The target was a YCII-related domain-containing protein from yeast, possibly a single domain of it.

Target sequence: MSTEYNVVVFDKPNVDRLKVRSQHLAGIVSAVNSGVLTLGGAIYHDEAKTKFAGSTLQVAANSKQEVIDFLKTDVYYKEGIWDLDNAIIHPVGLAVRLPKKLDGVPDSFYNV

Starting antibody Fv, with heavy (HC) and light (LC) chains each numbered sequentially: VH: EVTLKESGPALVKPTQTLTLTCTFSGFTQSLSDIEVGWIRQPPGKALEWLANILVANEKAYNPSLKNRLTISKDTSKNQVVLTMTNMDPVDTATYYCAREFLGWFYVWGQGTMVTVSS VL: DIQMTQSPSSLSASVGDRVTITCLASEDINKQLAWYQQKPGKAPKLLIYAAKYLMSGVPSRFSGSGSGTDYTLTISSLQPEDFATYYCQQSHDTSYTFGGGTKVEIK

In silico complex, binder last:
Amino acid sequence: MSTEYNVVVFDKPNVDRLKVRSQHLAGIVSAVNSGVLTLGGAIYHDEAKTKFAGSTLQVAANSKQEVIDFLKTDVYYKEGIWDLDNAIIHPVGLAVRLPKKLDGVPDSFYNV
Amino acid sequence: EVTLKESGPALVKPTQTLTLTCTFSGFTQSLSDIEVGWIRQPPGKALEWLANILVANEKAYNPSLKNRLTISKDTSKNQVVLTMTNMDPVDTATYYCAREFLGWFYVWGQGTMVTVSS
Amino acid sequence: DIQMTQSPSSLSASVGDRVTITCLASEDINKQLAWYQQKPGKAPKLLIYAAKYLMSGVPSRFSGSGSGTDYTLTISSLQPEDFATYYCQQSHDTSYTFGGGTKVEIK
């Protein structure tokens, strides 16, 4: 029985995630459709969302180590974008989860 | 539901700069969270990707056209703007804007035809 | 740039035929591939994303498959509304490219 883990991982200073973003995206659909990745998004330094700070995720796993192993498969880790040593990773119990979708994104992108 | 509409001149003379606008409606999310691309199609020919504007105002351009293209967001008007300099008759095409998600264009505008001639 | 070689460039088929369209990438694109349908005078419509996943409302007679460099769109039993031009598109790198298109015509 798996547990959802909340992940906050910040980018290392002076990195450019755009150069590898397309490779990062290549793994997202499979991770979502297998049920491993249940939430994902960018963290920003500013309210105008002009400066990437990192990533926020929720990951279904059987242990914290499995979450770390999953994150290490990502190109953002492999190319030195994510500061995984300082990532915040905790198991969570969600009391509220609203069924909200991004405006205009088709239901087929939420195929779990 | 979200809709996209391209607008701009139907006729452009060679060497002029083309400015195209993609306007979003039916939309409650901030445009800053939206990824948008521009694609063109010459009459009877294949689709050609031009540019994307991504979250955090990050931009990607077709390398063969990079020095001629500029893409930007105007969040106050719910618009994405593409400019293309030094237009030539070979640039005659239908120009589409489209909403992008994870690398795929899942909502397209109807397109606007731009003819480049003297 | 990643080149996308789409074949055939055109084909003629009858209603009920099984149709197969292929896309060959110049390098491994790790299933970061979409298929689009375009009817004359209309914008393209996304059918399949990530090589094999159907968009909502796309009939189950459409399917996608492939990995690495080789990708296939299949229409199991062609219908009159399926006569259109089909494009593949890779998004593996930051420079997206489309295939040259396959026009499916009535025989």
């Amino acid at each position: 029985m798996s547990t959802e883990y909340n992940v906050v991982v910040f980018d290392k200073p002076n990195v450019d995630r755009l150069k590898v973003r397309s490779q990062h995206l290549a793994g997202i659909v499979s991770a979502v459709n297998s049920g491993v990745l249940t939430l994902g998004g960018a963290i920003y330094h500013d309210e105008a969302k002009t400066k990437f700070a990192g990533s926020t995720l929720q990951v279904a796993a059987n242990s914290k180590q499995e979450v770390i192993d999953f994150l290490k498969t990502d190109v953002y880790y492999k190319e030195g974008i994510w500061d995984l040593d300082n990532a915040i990773i905790h198991p969570v119990g969600l009391a509220v989860r609203l069924p909200k979708k991004l405006d205009g994104v088709p239901d087929s992108f939420y195929n779990v | 539901e979200v809709t996209l509409k391209e607008s701009g001149p139907a006729l452009v003379k060679p060497t002029q700069t083309l400015t195209l606008t993609c306007t979003f409606s039916g939309f409650t999310q901030s445009l800053s969270d939206i990824e948008v691309g521009w694609i063109r199609q010459p009459p009877g020919k294949a689709l050609e990707w031009l540019a994307n504007i991504l979250v955090a105002n990050e931009k990607a351009y077709n390398p063969s056209l990079k020095n001629r293209l500029t893409i930007s967001k105007d969040t106050s008007k719910n618009q994405v703007v593409l400019t293309m300099t030094n237009m030539d008759p070979v640039d005659t095409a239908t120009y589409y804007c489209a909403r992008e998600f994870l690398g795929w264009f899942y909502v397209w505008g109807q397109g606007t035809m731009v003819t480049v001639s003297s | 740039d990643i080149q996308m070689t789409q074949s055939p460039s055109s084909l003629s088929a009858s209603v009920g035929d099984r149709v197969t369209i292929t896309c060959l990438a110049s390098e491994d694109i790790n299933k970061q591939l979409a298929w689009y349908q375009q009817k004359p005078g209309k914008a393209p419509k996304l059918l399949i994303y990530a090589a094999k996943y159907l968009m909502s409302g796309v009939p189950s007679r459409f399917s996608g498959s492939g990995s690495g460099t080789d990708y296939t769109l299949t229409i199991s039993s062609l219908q009159p509304e399926d006569f259109a031009t089909y494009y593949c598109q890779q998004s593996h790198d930051t420079s997206y490219t489309f295939g040259g298109g396959t026009k499916v015509e009535i025989k």

Nothing here was measured: the structures were predicted, and every effect on binding was judged from how a structure prediction model rated the interface.

The first candidate, LC Q32F, was a predicted loss against the starting design. LC Gln32, in CDR-L1, had rested against Ala26 on a target helix. With phenylalanine there, the complex could not be modelled reliably, so no new contacts were available to explain the loss.

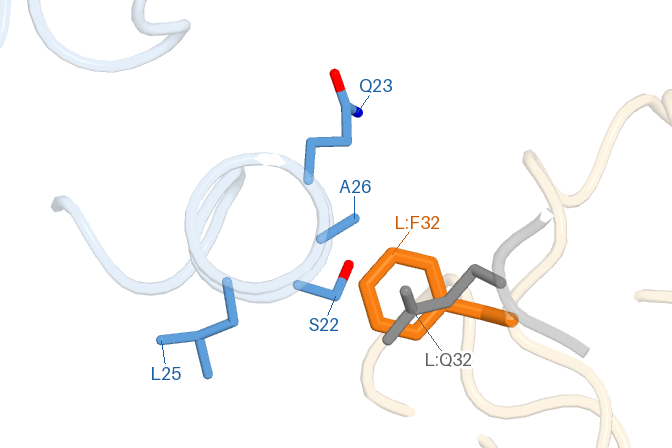
LC Q32F, with the old side chain in gray, the new one in orange, and target Ser22, Gln23, Leu25 and Ala26 in blue. In every panel, a dashed line is a polar contact in that particular model; a bond that most other predictions lack is treated as absent in the text.

LC Y53F also underperformed the start in silico. This CDR-L2 tyrosine had lain against target Val29 and Asn33. Its hydroxyl may have suited the polar asparagine while its ring covered the valine, but the variant's placement was too uncertain to check that idea.

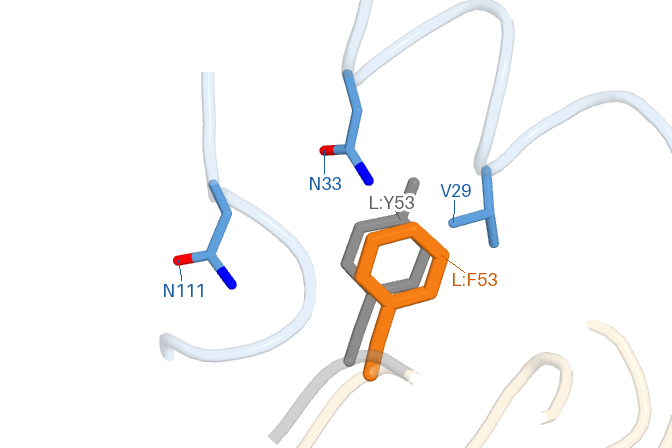
LC Y53F beside target Val29, Asn33 and Asn111.

With LC D93S, in CDR-L3, the modelled interaction got weaker. The aspartate had only grazed target Ser22, and the serine variant gave no dependable binding geometry. So marginal a contact did not account for the result.

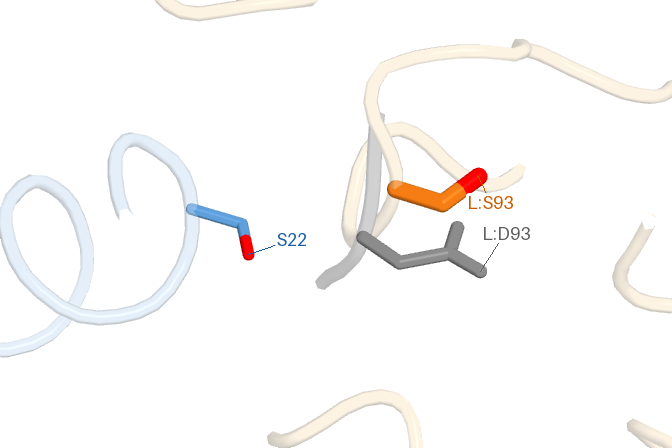
LC D93S beside target Ser22.

LC Y49F, a framework edit, was superior by the score and became the best design so far. The tyrosine had contacted target Val29, Ser108 and Phe109 and hydrogen-bonded to the Ser108 backbone. Phenylalanine gave up that bond and Val29, stayed against Ser108 and Phe109, and reached target Val112.

Elsewhere, HC Gln29 gained a hydrogen bond to the backbone of target Asp103, HC Phe101 met target Leu102, and LC Leu46 met target Phe109. HC Ala56 left target Thr50, and HC Tyr106 left target Gly104. The added nonpolar packing may have outweighed what was lost in this setting.

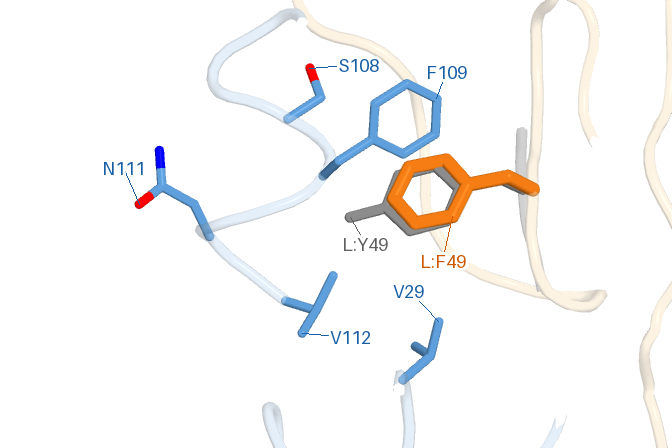
LC Y49F among target Val29, Ser108, Phe109, Asn111 and Val112.

On that background, LC Q32I was inferior by the score. Isoleucine kept the glutamine's contact with target Ala26 and added Ser22. However, HC Phe101 came away from target Leu102 and Val105, and HC Trp104 from target Phe109. A branched, nonpolar side chain against this helix may have shifted the Fv enough to loosen CDR-H3.

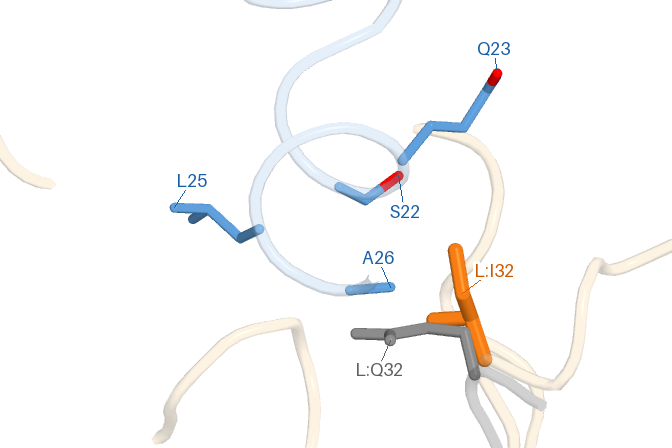
LC Q32I with target Ser22, Gln23, Leu25 and Ala26.

The pair HC K59E + LC S91G produced a large predicted loss. HC Lys59, in CDR-H2, had just brushed target Leu18, as LC Ser91, in CDR-L3, had brushed target Ser22. No trustworthy arrangement of the edited complex emerged. Reversing a charge could have upset the local electrostatics, and glycine could have made its loop more flexible, but the two effects could not be separated.

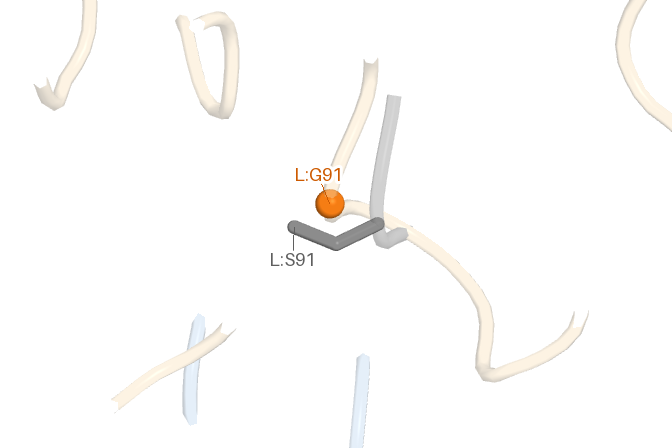
LC S91G, with no target residue near enough to be drawn.

LC L54S weakened the modelled interaction. Leucine and serine alike made only glancing contact with target Ser108 from this CDR-L2 position. Farther off, HC Ala56 regained target Thr50, while HC Gln29 lost its hydrogen bond to the backbone of target Asp103. The cost was probably indirect, though the contacts did not establish a cause.

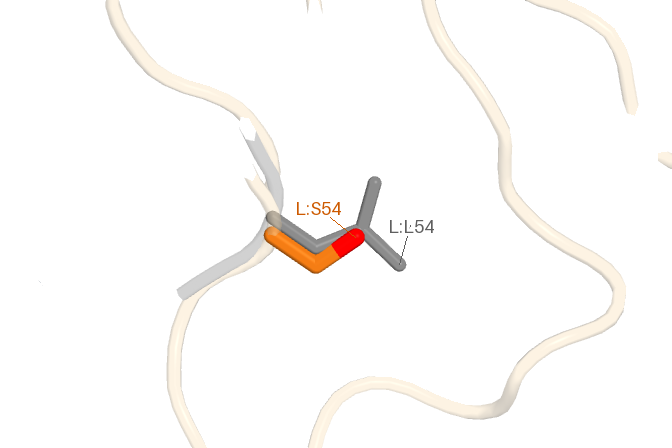
LC L54S, with no target residue within drawing range.

HC G103V, in CDR-H3, left the prediction essentially unchanged and was not kept. Glycine had made no lasting contact, whereas valine reached Ser22, Leu25 and Ala26 on the target helix. In exchange, HC Gln29 lost packing and a hydrogen bond with target Asp103, and HC Ala56 lost its backbone-to-backbone hydrogen bond with target Lys49. Filling space in one place seemed to be offset by slippage in others.

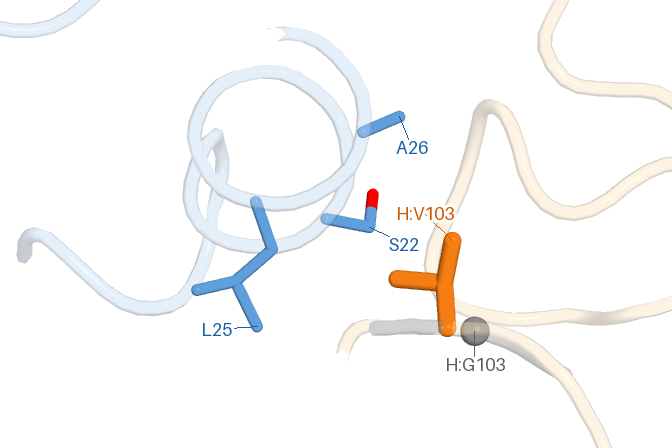
HC G103V next to target Ser22, Leu25 and Ala26.

LC F49M came out about level by the score, so phenylalanine stayed. Where the ring had covered target Ser108, Phe109 and Val112, methionine held only Phe109. HC Leu102 moved onto that same target residue as HC Trp104 and HC Tyr106 left it. Hydrogen bonds appeared from the LC Leu54 backbone to target Ser108 and from LC Tyr96 to target Arg21, while the one between HC Ala56 and target Lys49 disappeared. The interface apparently rearranged around a flexible hydrophobic side chain at little net cost.

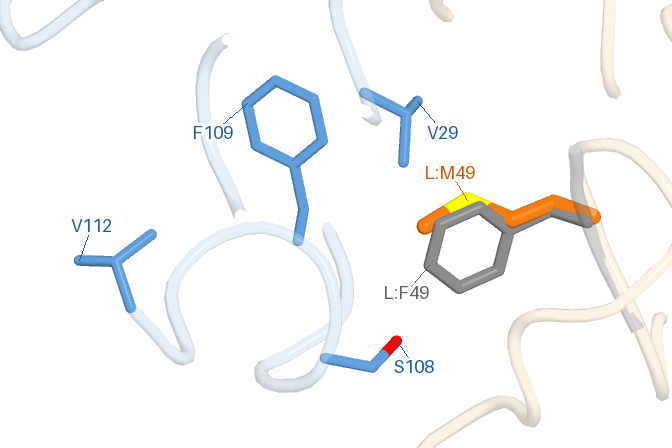
LC F49M among target Val29, Ser108, Phe109 and Val112.

HC V55L brought a predicted gain and was carried forward alongside LC Y49F. From this CDR-H2 position, both valine and leucine sat against Phe52 on a target strand. LC Tyr96 gained a hydrogen bond to target Arg21. Meanwhile, the backbone bond from HC Ala56 to target Lys49 was lost, as were the contacts of HC Phe101 with target Leu102 and HC Leu102 with target Leu25. The longer leucine plausibly fitted the aromatic ring better, although its partner had not changed.

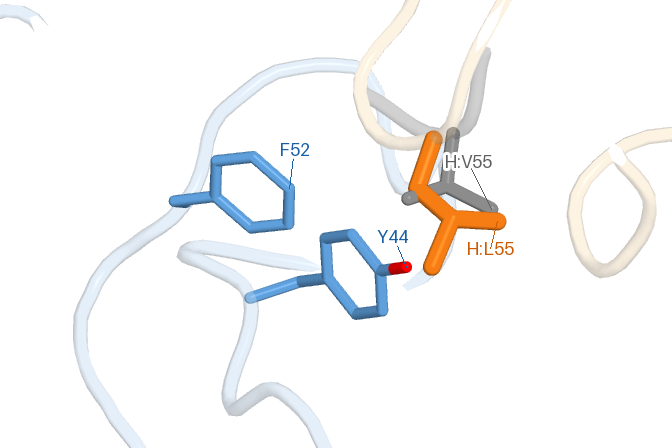
HC V55L beside target Tyr44 and Phe52.

The reversion LC F49Y made no appreciable difference in silico and was set aside. Phenylalanine now contacted target Ser108 and Phe109; tyrosine kept both and added Val29. The LC Ser56 backbone lost its hydrogen bond to target Ser108, which may have cancelled the extra packing.

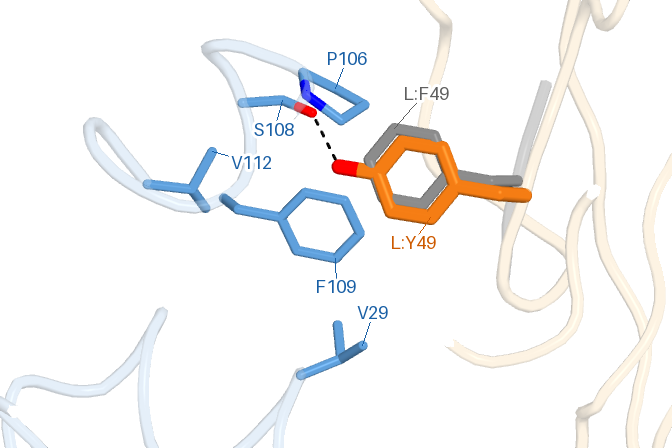
LC F49Y with target Val29, Pro106, Ser108, Phe109 and Val112.

HC F27L + LC L54E roughly tied with the best design so far by the score, and neither edit was retained. In CDR-H1, HC Phe27 had skimmed target Asp103, and leucine made no consistent contact. LC Glu54 remained as peripheral to target Ser108 as the leucine had been. Unless the edits offset each other, LC position 54 did not strictly need a hydrophobic residue, despite the earlier result with serine.

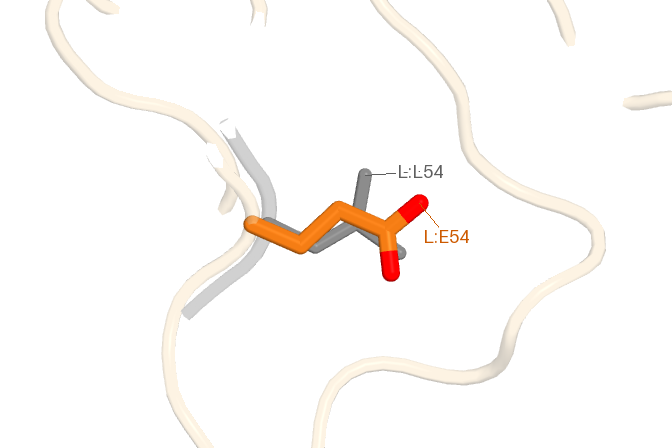
LC L54E, with no target residue close enough to appear.

LC Q32Y underperformed in silico. In this background, glutamine had hydrogen-bonded to the backbone of target Ser22 as well as touching Ala26. Tyrosine bonded to the backbone of target Leu25 instead and lay against Leu25 and Ala26, while HC Leu102 lost target Ile28. Taken with phenylalanine and isoleucine, this suggested that the site preferred a slender, flexible polar side chain, and that hydrogen bonding alone was not enough.

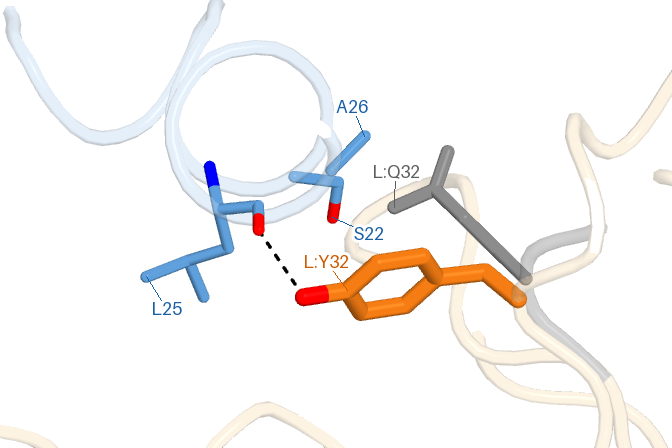
LC Q32Y next to target Ser22, Leu25 and Ala26.

With HC F101Y + HC Y106V, both in CDR-H3, the modelled interaction got stronger, and the pair was adopted. HC Tyr101 preserved the phenylalanine's contacts with target Val105 and Phe109. HC Tyr106 had spanned target Gly104, Val105, Pro106 and Phe109, whereas valine touched only Pro106. New packing formed nearby, with HC Val2 and HC Phe27 against target Asp103 and HC Gln29 against target Leu102. Together the edits may have let this target loop settle closer to the heavy chain, but neither was tested alone.

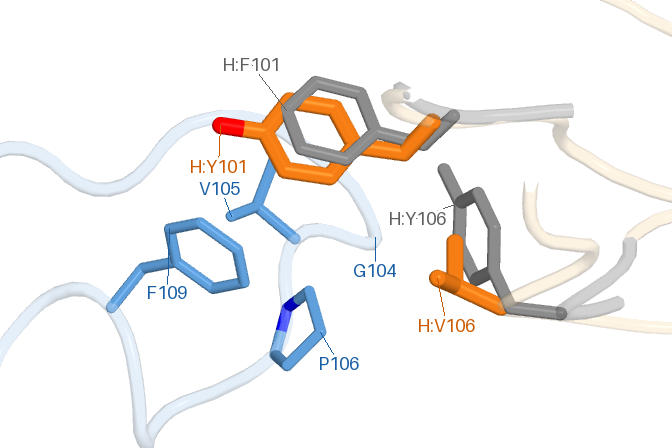
HC F101Y + HC Y106V with target Gly104, Val105, Pro106 and Phe109.

LC Y96Q, in CDR-L3, was about neutral by the score and was not taken forward. The tyrosine's hydrogen bond to target Arg21 vanished, and glutamine found no stable partner on the target. LC Ser56 gained a hydrogen bond to the backbone of target Ser108. Either that compensated, or the tyrosine's bond had contributed little.

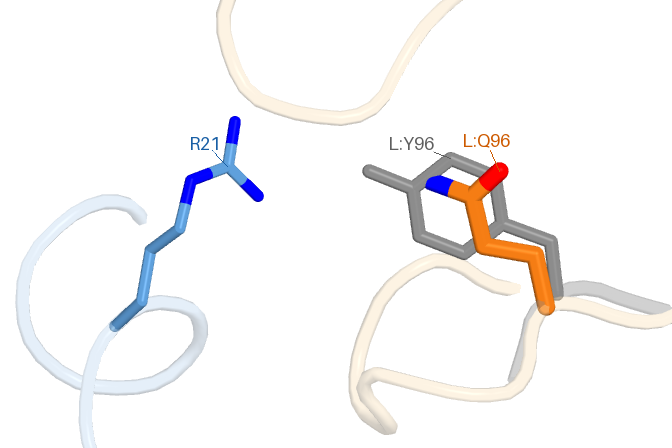
LC Y96Q beside target Arg21.

LC F49Y, now tried with the two CDR-H3 edits in place, outperformed the best design so far in silico and was kept. Phenylalanine had been left touching only target Phe109. Tyrosine held that contact, added target Val29 and Pro106, and hydrogen-bonded to target Ser108. Because the same edit had been neutral before HC F101Y + HC Y106V, its value appeared to depend on them, perhaps because the smaller HC Val106 left room around target Pro106.

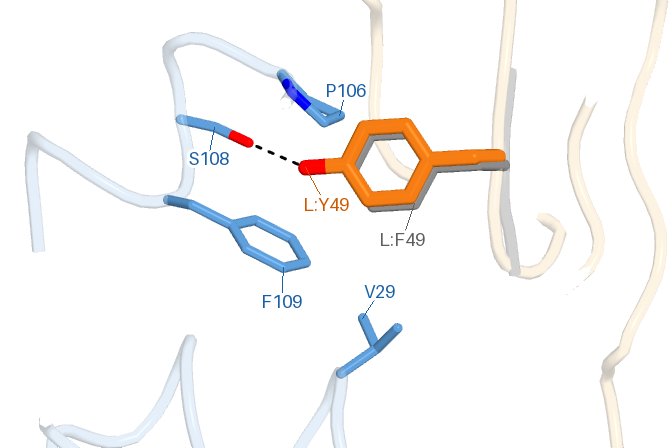
LC F49Y among target Val29, Pro106, Ser108 and Phe109.

That candidate was the best overall, far superior to the start by the score and with a confidently predicted interface. It carried HC V55L + HC F101Y + HC Y106V, with LC position 49 back at its starting tyrosine.

Final sequence: VH: EVTLKESGPALVKPTQTLTLTCTFSGFTQSLSDIEVGWIRQPPGKALEWLANILLANEKAYNPSLKNRLTISKDTSKNQVVLTMTNMDPVDTATYYCAREYLGWFVVWGQGTMVTVSS VL: DIQMTQSPSSLSASVGDRVTITCLASEDINKQLAWYQQKPGKAPKLLIYAAKYLMSGVPSRFSGSGSGTDYTLTISSLQPEDFATYYCQQSHDTSYTFGGGTKVEIK

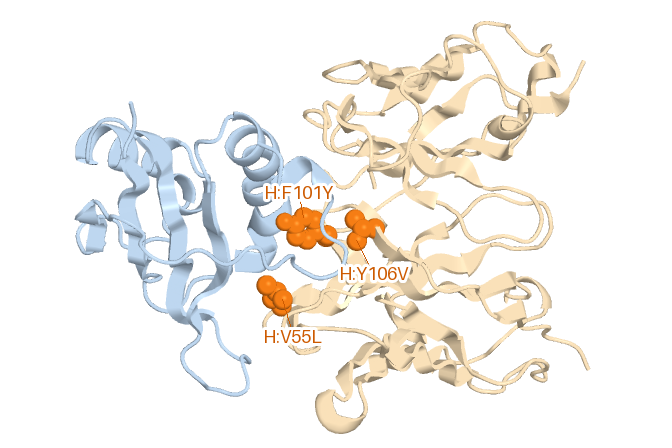
The whole final complex, with the target in pale blue, the binder in pale orange and the side chains that differ from the start as orange spheres.

For this target, the predictions favored nonpolar and aromatic cover over its Ile28, Val29, Val105, Pro106 and Phe109, supplied by HC Tyr101, HC Leu102, LC Tyr49, LC Tyr53 and LC Met55. Tyrosine at HC position 101 was favored together with a compact valine at HC position 106. At LC position 49, the choice depended on the surroundings: phenylalanine was preferred with the starting heavy chain, and tyrosine with the final one. At a separate patch, target Phe52 was better served by leucine than valine at HC position 55.

Polar contacts framed these patches in the final model. Acidic HC Glu35 and HC Glu100 formed salt bridges with target Arg21, as HC Asp33 did with target Lys49, while HC Thr28, HC Gln29 and HC Arg99 hydrogen-bonded to target Asp103. None of these binder positions was edited, so their importance was inferred from the structure alone. Against target Ser22 and Ala26, the predictions favored the polar, unbranched LC Gln32.

They argued against isoleucine or aromatic rings at LC position 32, removing the hydroxyl of LC Tyr53, serine at LC position 54 or 93, and the combination HC K59E + LC S91G. Extra local packing earned no predicted gain at LC position 32 or HC position 103, where it came with lost contacts elsewhere in the interface.